# Mutating a nanobody against a RelE toxin

The target was the addiction module toxin RelE from Pasteurellaceae, the toxin half of a bacterial toxin-antitoxin pair.

Target sequence: MYQVYSANKYIQEFIDKKVSDSDYQRLMDVLEFMPNTRPFWGVTRFKYIFLNGIFLLYEIDETNKLVVILGVKFNNERKTFNFTRTPTQIKTIQKWINS

Starting nanobody (VHH, 126 residues): QVQLQESGGGLVQAGGSLRLSCAASERARTLYAAGWFRQGPGKEREFAAAINNVGGSTYYADSVKGRFTISRDNDKNTVYLQMNSLKPDDTAVYYCAAGFSLDKDELLNPDSYDYWGQGTQVTVSS

The two are predicted to dock like this:
């Protein structure tokens, strides 16, 4: 079972406020138990889930059994994911994933 | 929603023990850190203990080292504070907090925590 973390509070706030309990449970079932079964996002090392209009981007540290949610949005939003919006938290998590 | 609820407070004689619990909602499982803070009568809220959920490292205020133990049960999504050898000076409202800080110095700072419980009263009589 993987430990799942949100990269910053803005991701957690989206999940808390915009993601239903049933969708949350389905996302967490994948992230905690089967995160490595999902496709990569383009040529990046990041994986993604698309569920009920929610687009969720994450990364796996298989050695430490960690999953970090790097971005989440509604699919119809034009925002791109911003990996540097919370640089201290993201860099700290990336160190653990890459160490 | 992330919600934190403390329990286990009460009245205890000096030298006694209490175990505080902080039950976290399902959505708190993705947070990095949990901590306990306390506010005594006429005092500012102060750091007591913290645990880093990624590596499991624990941190304590000097005033509680050796007497208090913070721990976490990931299956129950609950953080505990075991308080032994209690002193009247430990009398306070104890608050559970959670957030995204992994750095030791940030874990001591209440401003680094994004979510807070309502508090539970601990009273230590002489």
């Amino acid at each position: 079972m993987y430990q799942v973390y949100s990269a910053n509070k803005y991701i957690q706030e989206f999940i808390d406020k915009k993601v239903s309990d049933s969708d949350y449970q389905r996302l967490m079932d994948v992230l905690e138990f089967m995160p490595n079964t999902r496709p990569f996002w383009g040529v990046t090392r990041f994986k993604y889930i698309f569920l009920n209009g929610i687009f969720l981007l994450y990364e796996i540290d298989e050695t430490n059994k960690l999953v970090v949610i790097l971005g989440v949005k509604f699919n119809n939003e034009r925002k791109t994911f911003n990996f540097t919006r919370t640089p201290t938290q993201i860099k700290t998590i990336q160190k653990w994933i890459n160490s | 929603q992330v919600q934190l609820q403390e329990s286990g407070g009460g009245l205890v004689q000096a030298g006694g023990s209490l175990r505080l619990s902080c039950a976290a909602s399902e959505r708190a499982r993705t947070l990095y850190a949990a901590g306990w803070f306390r506010q005594g009568p006429g005092k500012e809220r102060e750091f007591a203990a913290a645990i880093n959920n990624v590596g499991g490292s624990t941190y304590y205020a000097d005033s509680v080292k050796g007497r208090f133990t913070i721990s976490r049960d990931n299956d129950k999504n609950t953080v505990y504070l075991q308080m032994n050898s209690l002193k009247p000076d430990d009398t306070a409202v104890y608050y559970c907090a959670a957030g995204f800080s992994l750095d030791k110095d940030e874990l001591l700072n209440p401003d680094s925590y994004d979510y807070w419980g309502q508090g539970t009263q601990v009273t230590v009589s002489s």

The site spanned the target's N-terminal strand (V4 to S6), the helices and loops from A7 to E32, strand residue L66, and the C-terminal helix and tail (T92 to S99). Numbering is sequential along each chain, with no antibody scheme applied.

All structures and all verdicts on binding here were computed, not measured. Each variant was made from the best design so far, which I call the template. The first template had no reliable pose on the target.

## F100Y

This mutation added a hydroxyl to a CDR3 ring whose contacts were still unknown. With it applied, predicted binding went down. The variant had no reliable pose either, so no contact explained the drop.

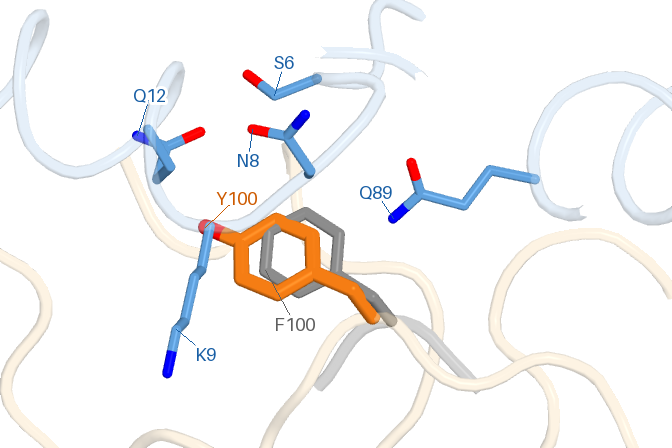
F100Y near target S6, N8, K9 and Q12, with the old side chain gray, the new one orange and target residues blue. Here and below, any dashes link polar atoms that lie close in one sampled model; some don't hold up in repeat predictions, and the text doesn't count them.

## R29S

A long, positive CDR1 side chain, with no established partner, became a small polar one. R29S seemed to leave predicted affinity lower. The binding mode remained unresolved, and the template stayed.

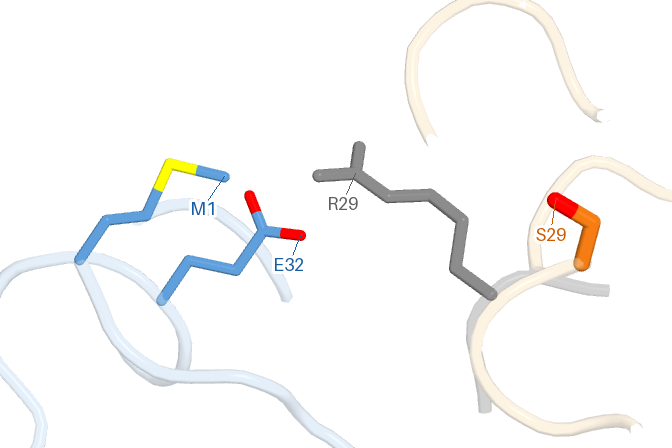
R29S with target M1 and E32.

## R29L

The same arginine became a hydrophobic leucine. For this binder, R29L was predicted to hinder binding, again without a dependable pose. Both replacements removed the charge, a tentative hint that it mattered.

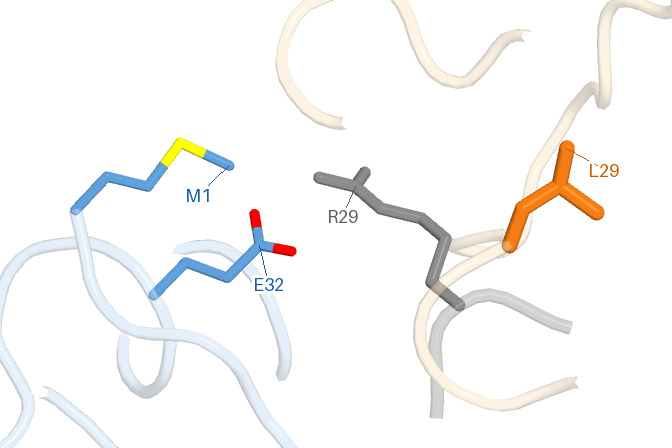
R29L with target M1 and E32.

## Y32D/V54I/K104V

This variant put an acid in CDR1, enlarged a CDR2 valine and removed a CDR3 charge, all at positions without known contacts. Computed binding fell. No clear complex emerged, and the mutations could not be judged separately.

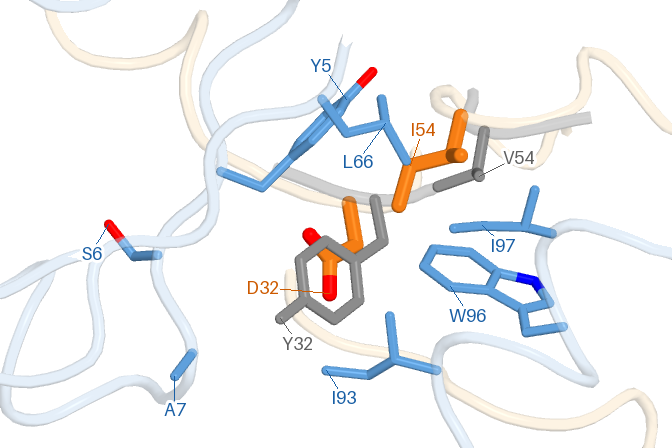
Y32D and V54I, with target residues including Y5, L66, I93 and W96.

## E26T/Y32D/V54L

Y32D came with a neutral threonine in CDR1 and a leucine in CDR2, still with no contacts to go on. Modelled affinity came out lower, and the pose stayed uncertain. Y32D was common to both triple variants but was never tested alone.

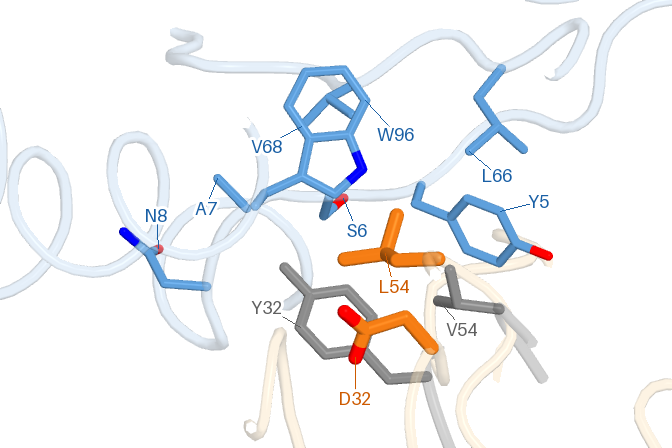
Y32D and V54L, with target residues including Y5, S6, L66 and W96.

## F100L

The CDR3 phenylalanine, its partners still undefined, became aliphatic. F100L was predicted to hinder binding, and the starting design remained the template. Without a pose, all I could infer was that phenylalanine suited this position better than leucine or tyrosine.

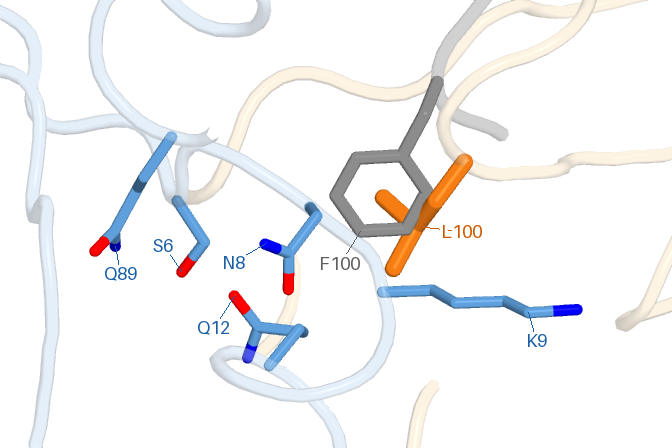
F100L with target S6, N8, K9, Q12 and Q89.

## S57N/S101P

Two serines without assigned contacts changed, to asparagine in CDR2 and proline in CDR3. With both applied, predicted binding went up, and this became the template.

The nanobody now had a credible pose, though N57 only grazed target S99 and P101 only brushed target W96. Such light contacts hardly explained the gain. Proline may have stiffened CDR3 in a useful shape, but neither mutation was isolated.

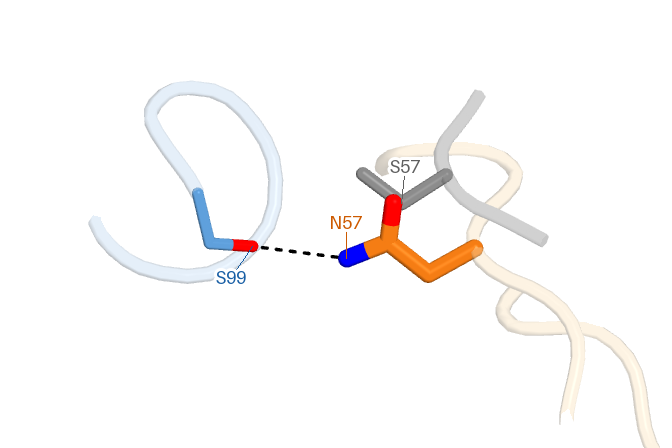
S57N with target S99.

## R27T/N52M

In CDR1, R27 hydrogen-bonded to the backbone of target I15, D16, V19 and S20, formed a salt bridge with target D21 and lay against target Y24. Its own backbone bonded to target Q12. In CDR2, N52 rested on target W96.

The pair left predicted affinity far lower, and the pose was no longer reliable. Threonine lacks the reach and charge for arginine's network, a likely cause, although N52M may have contributed.

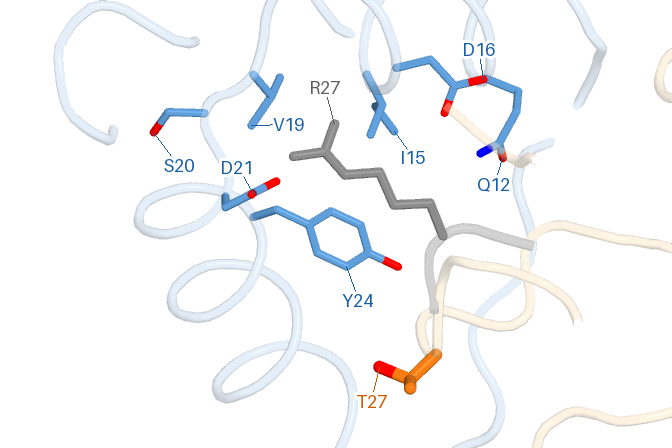
R27T overlaid on the template's pose, with target residues including D16, D21 and Y24.

## Y32I

Y32 in CDR1 packed against target Y5 and I93 and hydrogen-bonded to the backbone of target S6 and A7. For this binder, Y32I was predicted to help binding, and it was carried forward.

I32 gave up those hydrogen bonds and sat against target Y5 and W96. A compact hydrophobe probably fitted between these aromatics better, which would also agree with the earlier poor showing of the aspartate variants.

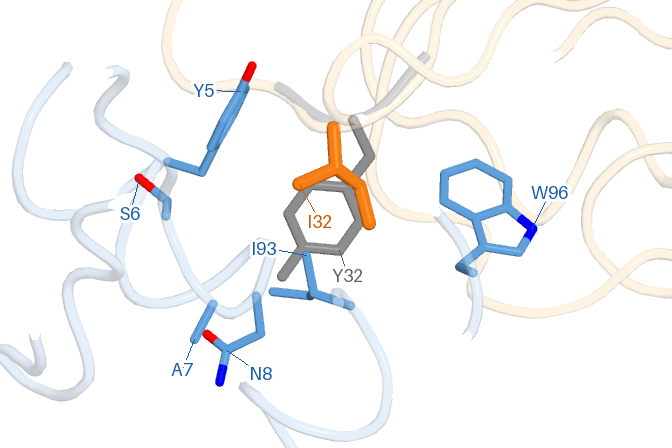
Y32I with target Y5, S6, A7, N8, I93 and W96.

## R29P/I32L/Y59Q

In CDR1, R29 formed a salt bridge with target E32, and I32 contacted target Y5 and W96. Y59 in CDR2 lightly touched target W96 and S99. With all three replaced, computed binding dropped sharply.

No trustworthy pose remained. Proline removed the charge and constrained the backbone, making it a plausible culprit, but leucine's different branching or the loss of the Y59 ring could also have mattered.

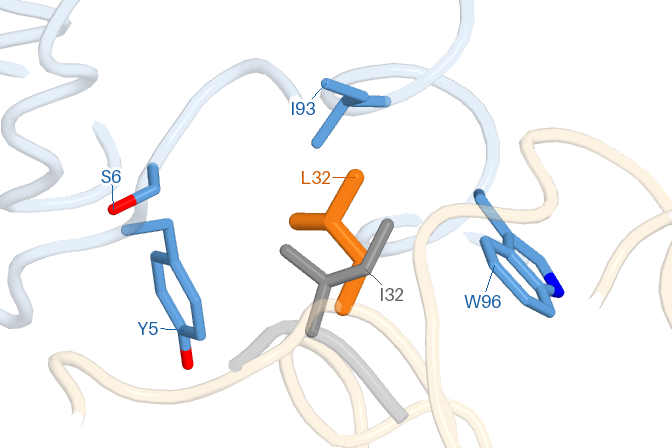
I32L with target Y5, S6, I93 and W96.

## N53L/L102I/K104R

N53 in CDR2 bonded through its backbone to target Y5. In CDR3, L102 leaned on target T92, while K104 had no lasting contact. Together, the mutations seemed to leave predicted affinity higher, and all three joined the template.

The new residues behaved like the old ones, and the changes lay elsewhere. The binder's E26 backbone gained a hydrogen bond to target Y24, while its I32 backbone and N52 gained bonds to target W96. Binder V54 lost its packing on target I93, and binder D114 its salt bridge to target K9. The nanobody had perhaps settled slightly differently, with no single mutation clearly responsible.

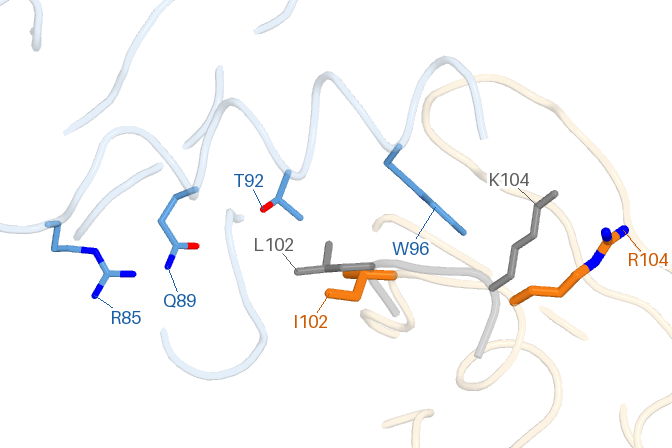
L102I and K104R with target R85, Q89, T92 and W96.

## R29F/L31Y

Two CDR1 positions became aromatic. R29 had packed on target M28 and paired with target E32, and L31 had rested against target Q12. The combination was predicted to hinder binding severely.

The model no longer placed the nanobody with confidence. Losing the salt bridge would fit every R29 variant, though a bulky tyrosine at binder position 31 might also have crowded the interface.

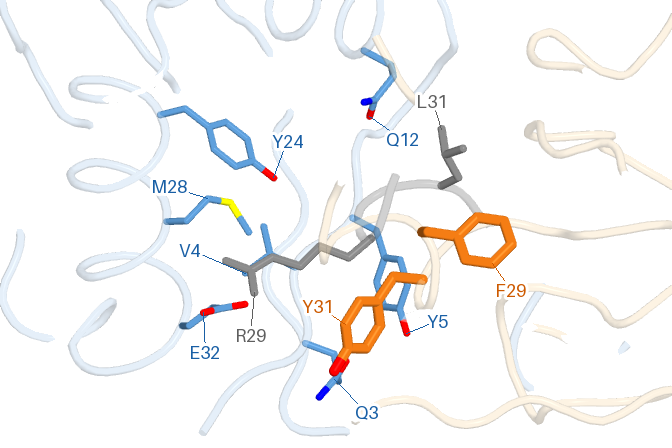
R29F/L31Y overlaid on the template's pose, with target residues including Q12, Y24, M28 and E32.

## E106R

This reversed the charge of a CDR3 residue that made no persistent contact with the target. With E106R applied, predicted binding went up, and the variant became the template. R106 found no steady partner either, so contacts did not explain the gain. An effect on loop shape or long-range electrostatics was possible.

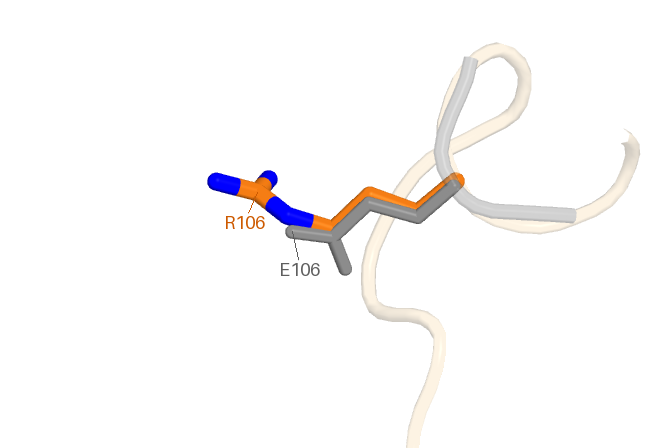
E106R, with no target residue close enough to be drawn.

## N52Y

By now N52 in CDR2 hydrogen-bonded to the backbone of target W96 and S99, and also bonded to and packed on W96 itself. N52Y left modelled affinity far lower.

Y52 kept the packing and a hydrogen bond to target W96 but lost both bonds to the target backbone. The binder also lost its I32 bond and V54 packing to target W96, and its N57 packing on target S99. Tyrosine was probably too large for a spot that suited a short amide, a reading consistent with the N52M variant.

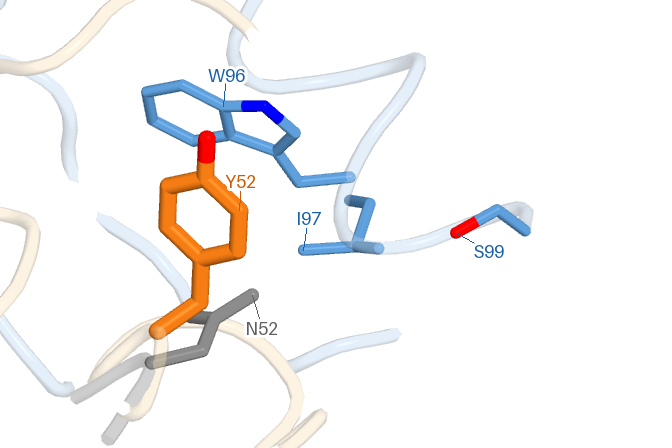
N52Y with target W96, I97 and S99.

## A33T/Y59K

A33 in CDR1 just reached target W96, and Y59 in CDR2 hydrogen-bonded to the backbone of target S99. For this binder, the pair was predicted to hinder binding.

T33 made a hydrogen bond to target W96, while K59 found no stable contact. Binder L53, V54 and N57 gained contacts with target Q3, L66 and the W96 backbone, respectively. However, binder I32 lost its hold on target W96, and binder N52 lost a hydrogen bond to it. The new contacts apparently did not make up for these losses.

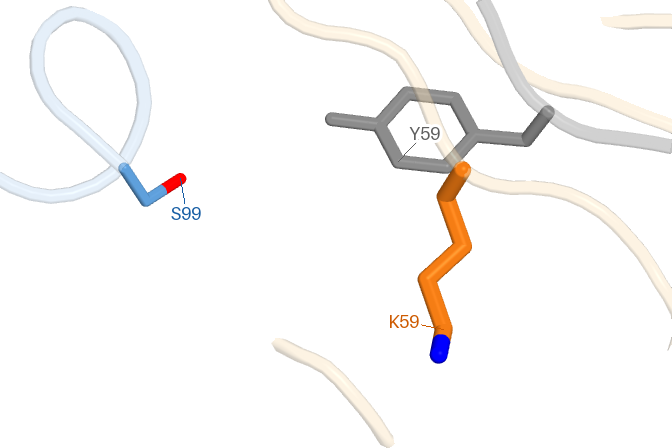
Y59K with target S99.

## R27D/N57H

R27 still held its CDR1 network, including the salt bridge to target D21. N57 in CDR2 packed on target S99 and bonded to its backbone. With both mutations applied, predicted binding fell steeply.

The pose became unreliable. Aspartate could not donate arginine's hydrogen bonds and would likely repel target D21. That matched the R27T variant, although both carried a second mutation.

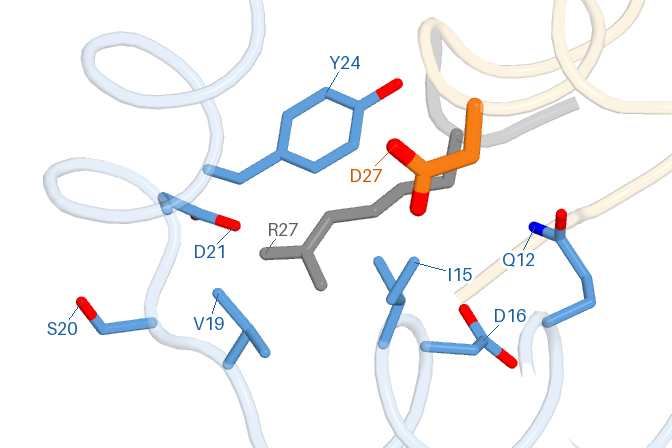
R27D overlaid on the template's pose, with target residues including D16, D21 and Y24.

## The best design and what the target wants

The best design carried Y32I/N53L/S57N/S101P/L102I/K104R/E106R. It was predicted to bind far better than the start, with a confidently modelled interface.

Final sequence: QVQLQESGGGLVQAGGSLRLSCAASERARTLIAAGWFRQGPGKEREFAAAINLVGGNTYYADSVKGRFTISRDNDKNTVYLQMNSLKPDDTAVYYCAAGFPIDRDRLLNPDSYDYWGQGTQVTVSS

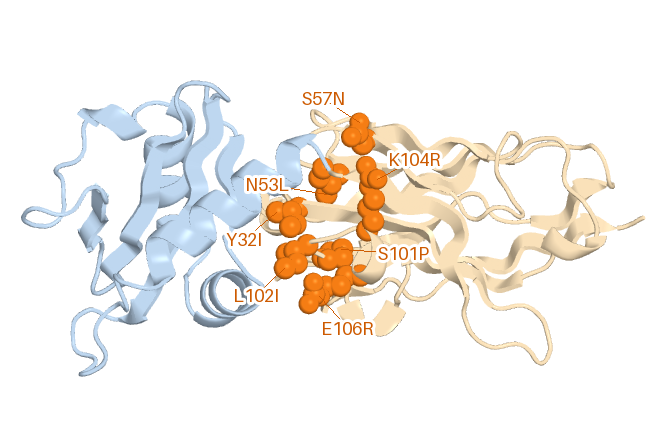
The final complex, with the target pale blue, the binder pale orange and side chains that differ from the start as orange spheres.

The predictions favored arginine at two CDR1 positions: R27 for target D21 and the nearby backbone, and R29 for target E32. Between the target's strand and C-terminal helix, they favored compact hydrophobes, with binder I32 on target Y5, I93 and W96, and binder V54 on target Y5, W96 and I97. At the target's C-terminus, they favored a short amide at binder position 52, alongside hydrogen bonds from binder N57 and Y59 to the target S99 backbone.

Binder F100 covered target S6, N8, K9 and Q12, and was preferred to both replacements tried. Binder T30 paired backbone to backbone with target S6, and binder L107 packed on target W96, though neither was varied. Arginine was favored over glutamate at binder position 106, away from direct contact.

On these predictions, avoid removing either CDR1 arginine, enlarging binder position 52, or trading away the binder's contacts with target W96. An acid at binder position 32 also looked unpromising, although that evidence, like the evidence for R27, came only from combined mutations.